The target is a GNAT-family N-acetyltransferase from Bacteria, a class of enzyme that moves an acetyl group from acetyl-CoA onto other molecules. The binder is a nanobody. Every structure and every binding outcome described here was computed, not measured. Residues are numbered sequentially along each chain.

Target sequence: MWFVNVAWDGGTHAFLLDTCVDPGRQGEGIGAALVRRATDVTREAGCTWLHVDFEPHLERFYARCGFSPTPAGLLRL

Starting design: QVQLVESGGGLVQAEGSLRLSCLVSGDAEYVILMGWYRQAPGKQREFVARIWSAGPTNYADSVRGRFTISKDNSKKTLYLQMGSLQPEDTAVYYCRLVSLNDYWGQGTQVTVSS

Modelled complex:
Amino acid sequence: MWFVNVAWDGGTHAFLLDTCVDPGRQGEGIGAALVRRATDVTREAGCTWLHVDFEPHLERFYARCGFSPTPAGLLRL
Amino acid sequence: QVQLVESGGGLVQAEGSLRLSCLVSGDAEYVILMGWYRQAPGKQREFVARIWSAGPTNYADSVRGRFTISKDNSKKTLYLQMGSLQPEDTAVYYCRLVSLNDYWGQGTQVTVSS
């Protein structure tokens, strides 16, 4: 796995999608460093929000990276 | 170890076109984006175009509509198609790859004559 998938909405929002980083498998330092890099480059690009969607076991990891929880919804099409 | 090697620069008449290539050698892991930057003499390096790992692209206003960034992951190559070139596009063009580290190429000169 060679990529950290980041999507951009064309405006001020970026999205971490399908990240290959799992702190338990690749070390917490690498995962945090990748999130920090993504944060820095999305800010450099002019974004004001970075979004992540994650499985529950990663909640503390992303909270430590500075993400705040927010309601979200999924609709099966 | 990751290295970026740009090619395709040169001298071109105004309104002409060039295609720049950037070959990524080595195994780049955790790539977030790749992009092109340029630096004209006496100026700071400025953003030209980027392509995010998921596919979206950004362009500086000064090149929007004239330049197109693309990538070929199988060839590990980033491209910049430059059209409608003007003298103010004269610069050294640098390839950038962002992962855990920032990687930069050595640059390729583009000179646009009037």

The starting design sat across the target's first loop (M1 to N5), the strand that follows (V6 to W8) and two helices, one running through A33, L34, R37 and A38, the other through V41, T42, E44 and A45. In CDR1, the binder's Y30 and V31 paired backbone to backbone with the target's loop, while Y30, I32 and L33 covered greasy surface. In CDR2, W52 lay across V6, W8, V41, T42 and A45, and A54 paired with the backbone of V6. In CDR3, R96 formed a salt bridge with the target's E44, and S99 and L100 used their backbones to hydrogen-bond R37. This design was the first template.

## Step 1: Y30L/R50Y

The substitutions Y30L, in CDR1, and R50Y, in CDR2, were together predicted to be strongly harmful, so the template stayed as it was. The binder's Y30 had covered the target's V4, C20, V21 and L34, and R50 had rested on A45. With both changed, the model settled on no reliable placement, so the new contacts cannot be read. One possible reason is that leucine lacks the tyrosine's broad aromatic ring, but the pair does not show which change did the damage.

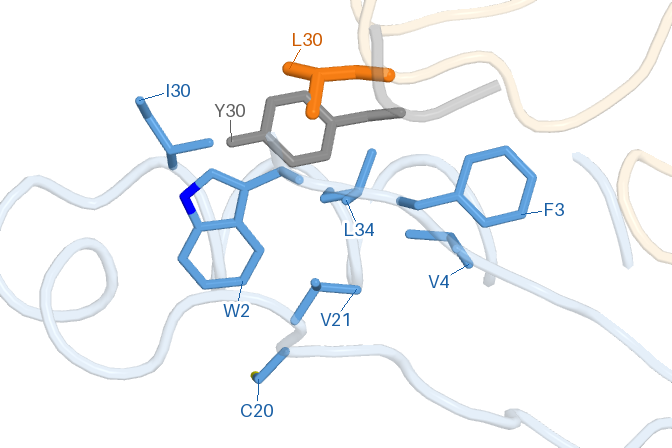
Y30L in close-up, with the old side chain in gray, the new one in orange and target residues W2, F3, V4, C20, V21, I30 and L34 in blue. Throughout, dashed lines are the polar contacts of just the one model drawn; some don't hold up in repeat predictions, and the text doesn't count them.

## Step 2: R50Y/D102E

R50Y returned, this time with D102E in CDR3. The pair was predicted to be strongly harmful, and the template was kept. D102 had only skirted the target's R37, and glutamate keeps its negative charge, so that was the milder change on paper. R50 had rested on A45, beside the acidic E44; losing its positive charge there may have hurt. Again the binder had no dependable placement from which to check.

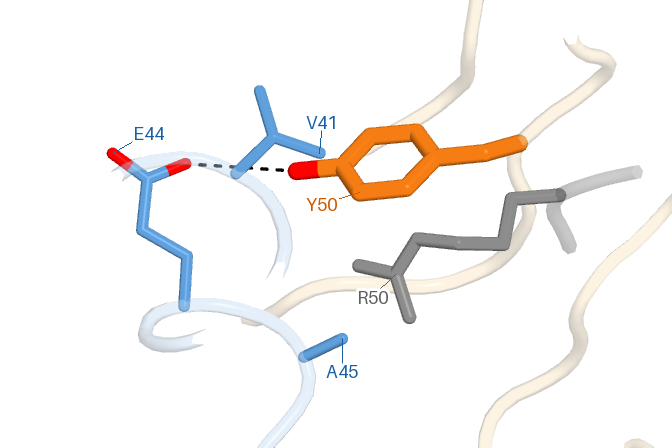
R50Y in close-up, with target residues V41, E44 and A45.

## Step 3: V98A/S99R

These neighboring CDR3 substitutions were predicted to be harmless, with binding about level with the template, which was left unchanged. V98 had packed against the target's V41; the smaller alanine came only near V41 and R37. Position 99 kept its hydrogen bond to R37, probably because the binder's backbone makes it, whatever the side chain. Elsewhere, Y30 exchanged its backbone pairing with W2 for a side-chain hydrogen bond to W2's backbone.

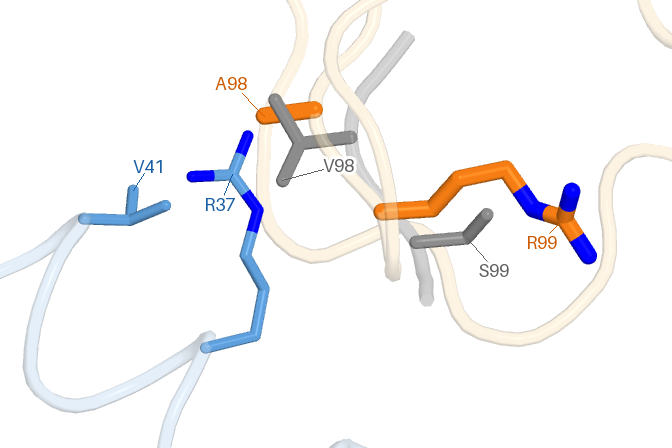
V98A and S99R in close-up, with target residues R37 and V41.

## Step 4: V31I/S53G

V31I in CDR1 and S53G in CDR2 were predicted to be helpful together, and both were carried into a new template. I31 kept the backbone pairing with the target's W2 and V4 and packed on M1 and W2 as well as F3. G53 gave up the serine's packing on F3 and its hydrogen bonds to the backbones of V4 and V6. The larger greasy side chain at 31 may have outweighed that loss, though the two effects were not separated. M34 and K71 also came to rest on F3.

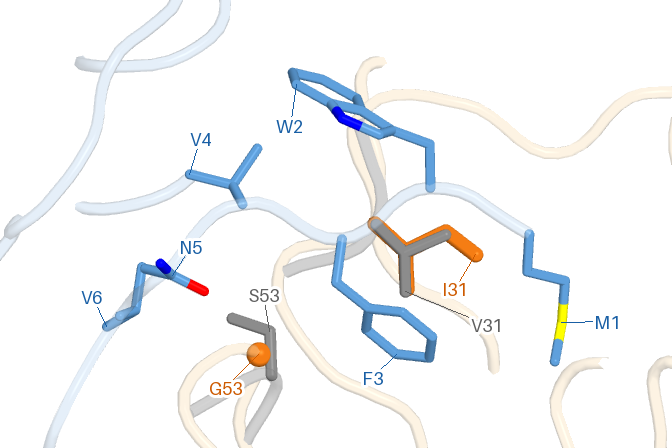
V31I and S53G in close-up, with target residues M1, W2, F3, V4, N5 and V6.

## Step 5: N58V/V98I

With N58V in CDR2 and V98I in CDR3, the result was predicted to be strongly harmful, and the template stood. The substituted positions do not explain this: V58 still packed on the target's W8, and I98 on V41. The losses lay nearby, where Y37 dropped its hydrogen bond to E44, R50 left A45 and I32 left V6. Perhaps the bulkier isoleucine disturbed these neighbors, but the contacts cannot settle it.

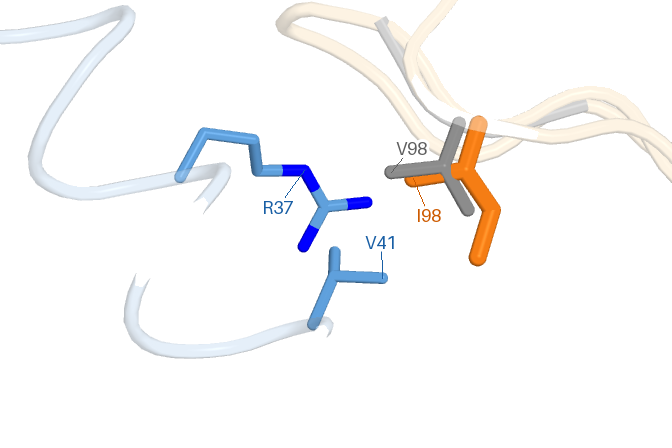
V98I in close-up, with target residues R37 and V41.

## Step 6: G53A/A54L

Two adjacent CDR2 positions changed here, G53A and A54L, and the pair was predicted to be strongly harmful. Neither was kept. A54 had packed on the target's N5 and A7 and paired with the backbone of V6; L54 kept only N5. A53 held no lasting contact. Backbone pairing between W2 and the binder's A28 and Y30 also disappeared. Leucine was probably too large for a spot where a small residue had sat close to the strand.

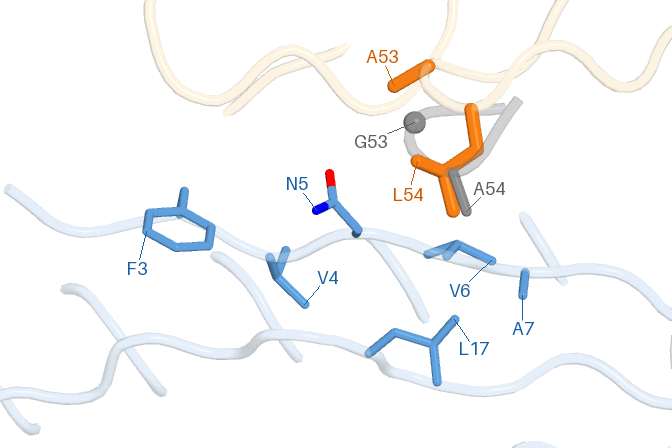
G53A and A54L in close-up, with target residues F3, V4, N5, V6, A7 and L17.

## Step 7: E29P/M34L

E29P and M34L, both in CDR1, were predicted to be helpful as a pair, and the template took them on. L34 stayed against the target's F3 and added M1, a greasy match that may account for part of the gain. P29, like E29 before it, came close to W2 without really engaging it. A28 lost its backbone pairing with W2, evidently a tolerable cost. What the proline contributed cannot be told from this pair.

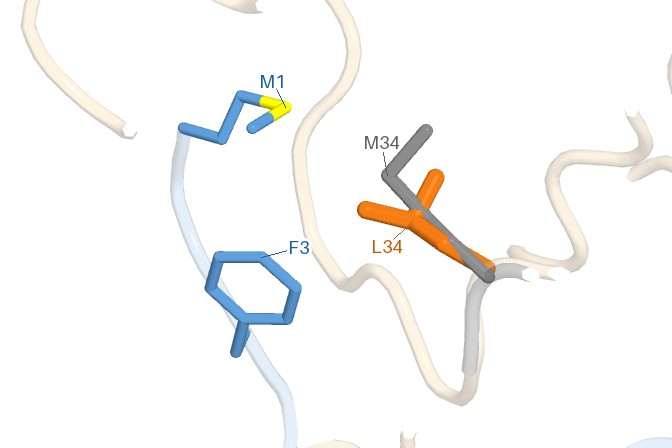
M34L in close-up, with target residues M1 and F3.

## Step 8: L33K/L34M

L33K, combined with L34M, which restored the original methionine, was predicted to be strongly harmful; the template did not change. L33 had packed on the target's V41, and L34 on M1 and F3. The likelier culprit is the lysine, which puts a positive charge where a greasy side chain had met valine. The model could not place this variant with confidence, so that remains an inference.

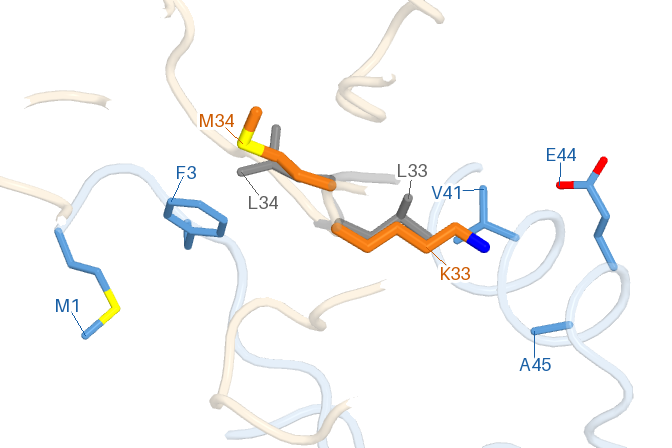
L33K and L34M in close-up, with target residues M1, F3, V41, E44 and A45.

## Step 9: W52Y/A54V

The CDR2 substitutions W52Y and A54V were predicted to be strongly harmful, and the template was retained. W52 had spanned the target's V6, W8, V41, T42 and A45; Y52 touched only V6. The smaller ring probably could not cover the same ground. V54 still packed on N5 and A7 but lost the backbone pairing with V6, so it may share the blame.

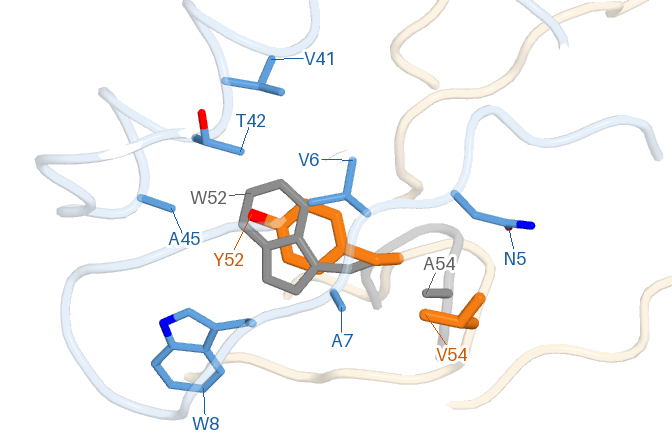
W52Y and A54V in close-up, with target residues N5, V6, A7, W8, V41, T42 and A45.

## Step 10: G53R/V98G

G53R in CDR2 and V98G in CDR3 were predicted to be strongly harmful together, and neither went forward. R53 actually gained contacts, packing on the target's F3 and hydrogen-bonding N5. Meanwhile G98 lost its packing on V41 and R37, V24 and I31 came off M1, and Y30 lost its backbone pairing with W2. Arginine's bulk may have cost more around it than it gained, though the glycine's part is unknown.

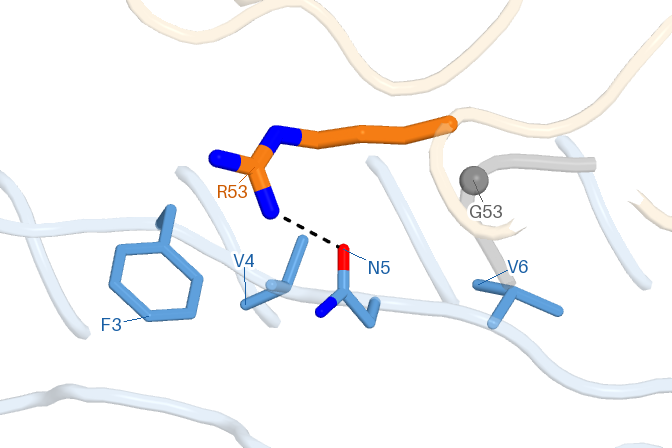
G53R in close-up, with target residues F3, V4, N5 and V6.

## Step 11: I31W/R96H

I31W in CDR1 and R96H in CDR3 were predicted to be strongly harmful, leaving the template untouched. I31 had packed on the target's M1, W2 and F3, while R96 had held a salt bridge with E44. Histidine carries a positive charge less reliably than arginine, which may have weakened that bridge; tryptophan's size is another suspect. No trustworthy arrangement emerged to decide between them.

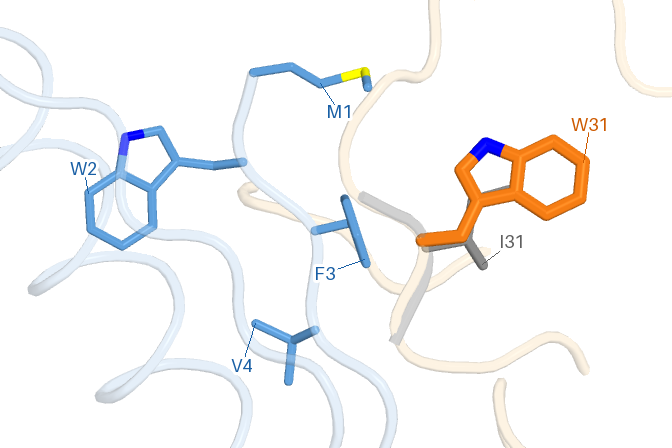
I31W in close-up, with target residues M1, W2, F3 and V4.

## Step 12: I31P/I32V

These neighboring CDR1 substitutions were predicted to be strongly harmful, so the template carried on without them. I31 had paired through its backbone with the target's W2 and V4, and I32 had packed on V4, V6, R37 and A38. Proline lacks the backbone N–H that other residues have, which may have made it a poor replacement here. I32V was a gentler trim, but its share is unresolved, as the modelled complex was too uncertain to interpret.

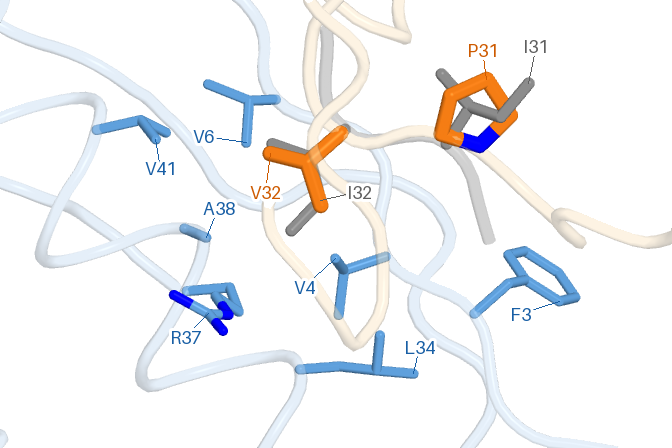
I31P and I32V in close-up, with target residues F3, V4, V6, L34, R37, A38 and V41.

## Step 13: R50I/N101E

R50I in CDR2 and N101E in CDR3 were predicted to be strongly harmful, and the template was not updated. N101 had only grazed the target's R37, and a glutamate there might have been expected to suit that positive charge. R50 had packed on A45, next to E44. Isoleucine, like tyrosine earlier, lacks arginine's positive charge, a plausible reason for the result, but without a firm predicted position it could not be confirmed.

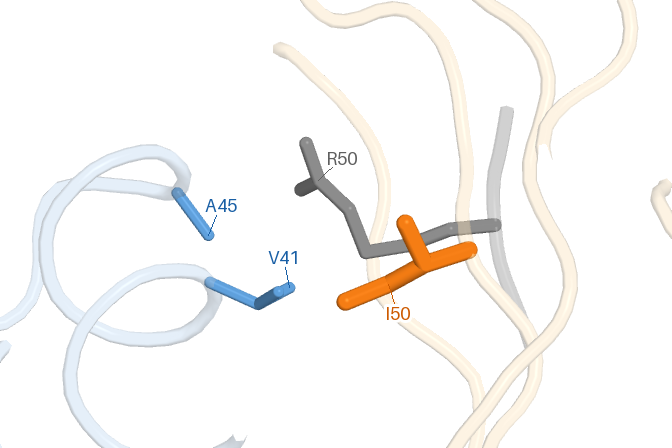
R50I in close-up, with target residues V41 and A45.

## Step 14: I31V/V98W

I31V, which restored the original valine in CDR1, and V98W in CDR3 were predicted to be strongly harmful; the template remained. V31 kept its backbone pairing and its packing on the target's M1 and F3, but not on W2. W98 held V41 and gained a hydrogen bond to E44, yet W52 came away from V41 and A54 from N5. The large tryptophan may have crowded its surroundings, making the new bond a poor trade.

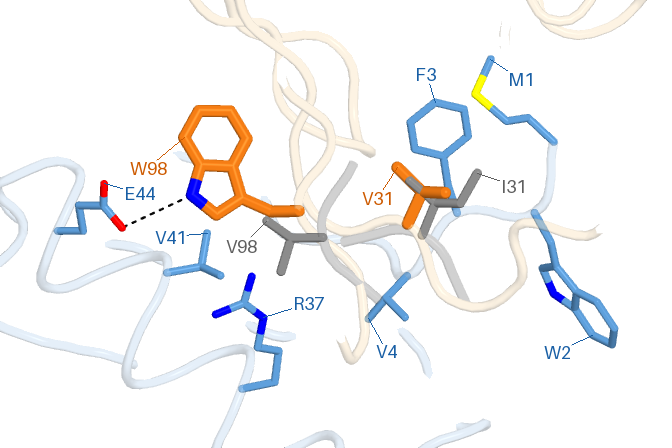
I31V and V98W in close-up, with target residues M1, W2, F3, V4, R37, V41 and E44.

## Step 15: R50Y/R96V

R50Y in CDR2 and R96V in CDR3 were predicted to be strongly harmful, and the template was unaltered. V96 touched nothing steadily, so the salt bridge with the target's E44 was gone, while Y50 merely approached A45. I32 also shifted, leaving V6 and A38 for V41. Removing two positive charges close to an acidic residue probably hurt, although the pair leaves their separate costs open.

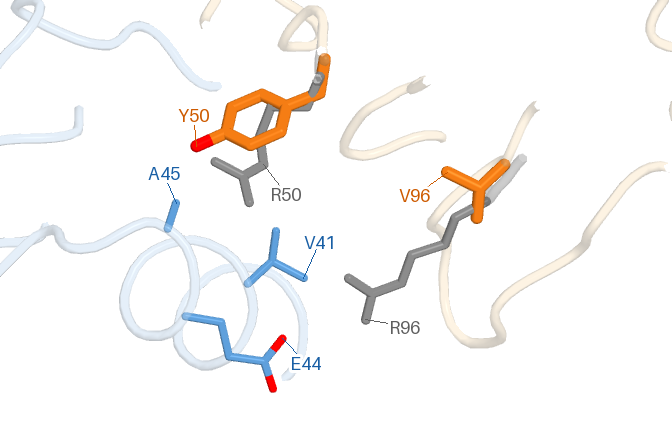
R50Y and R96V in close-up, with target residues V41, E44 and A45.

## Step 16: P56D/T57K

The adjacent CDR2 substitutions P56D and T57K were predicted to be helpful, and both entered the template. D56 kept the proline's packing on the target's W8 and added a side-chain hydrogen bond to W8's backbone. Proline's side chain has no polar group to do this, which may explain some of the gain. K57, like T57, stayed near W8 without a firm contact, so its contribution is unclear.

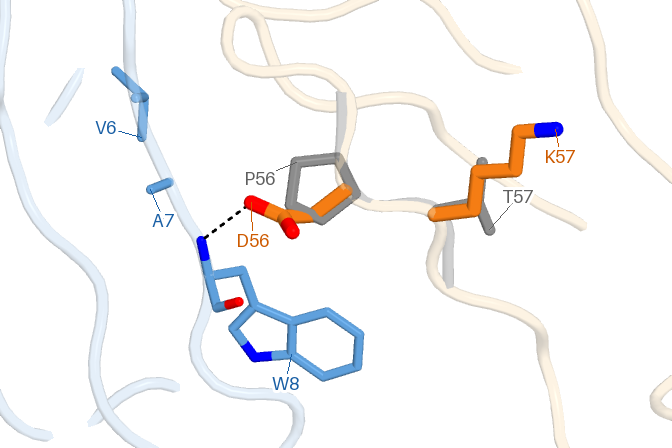
P56D and T57K in close-up, with target residues V6, A7 and W8.

## The overall best

The template after this step was the best design overall. It carries E29P, V31I, M34L, S53G, P56D and T57K, and it was predicted to bind far better than the starting design, with a confidently modelled interface.

Final design: QVQLVESGGGLVQAEGSLRLSCLVSGDAPYIILLGWYRQAPGKQREFVARIWGAGDKNYADSVRGRFTISKDNSKKTLYLQMGSLQPEDTAVYYCRLVSLNDYWGQGTQVTVSS

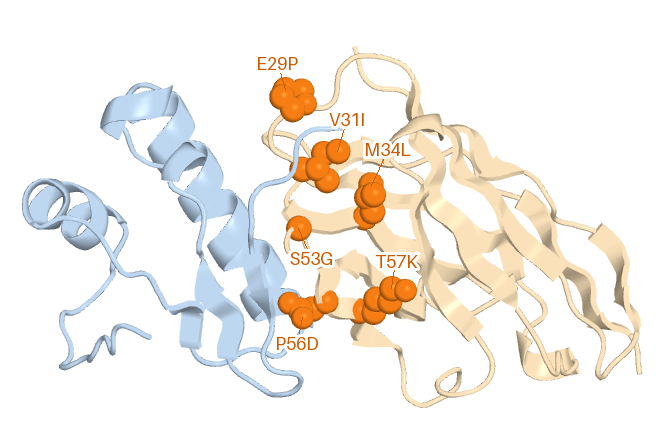
The whole final complex, with the target in pale blue, the binder in pale orange and the side chains that differ from the start as orange spheres.

## What this target wants from a binder

The predictions favor greasy CDR1 side chains against the target's first loop and helices: isoleucine at 31, leucine at 33 and 34, and tyrosine at 30. At 31, tryptophan, proline and a return to valine all appeared in harmful pairs. Lysine at 33 did too.

In CDR2, they favor a broad tryptophan at 52, glycine at 53, a small alanine at 54 beside the strand, and aspartate at 56, where it can hydrogen-bond the backbone of W8. Larger residues at 53 and 54 coincided with lost contacts.

Near E44, they favor keeping arginine at both 50 and 96; every pair that removed either one was predicted to be strongly harmful. At 98, valine is the safest choice. Alanine was harmless alongside S99R in the starting design, but glycine, isoleucine and tryptophan each featured in harmful pairs.

What to avoid, then, is charge facing V41, bulk against the strand, and loss of positive charge near E44. Since every step changed two positions at once, these remain leanings, and single substitutions would be the way to test them.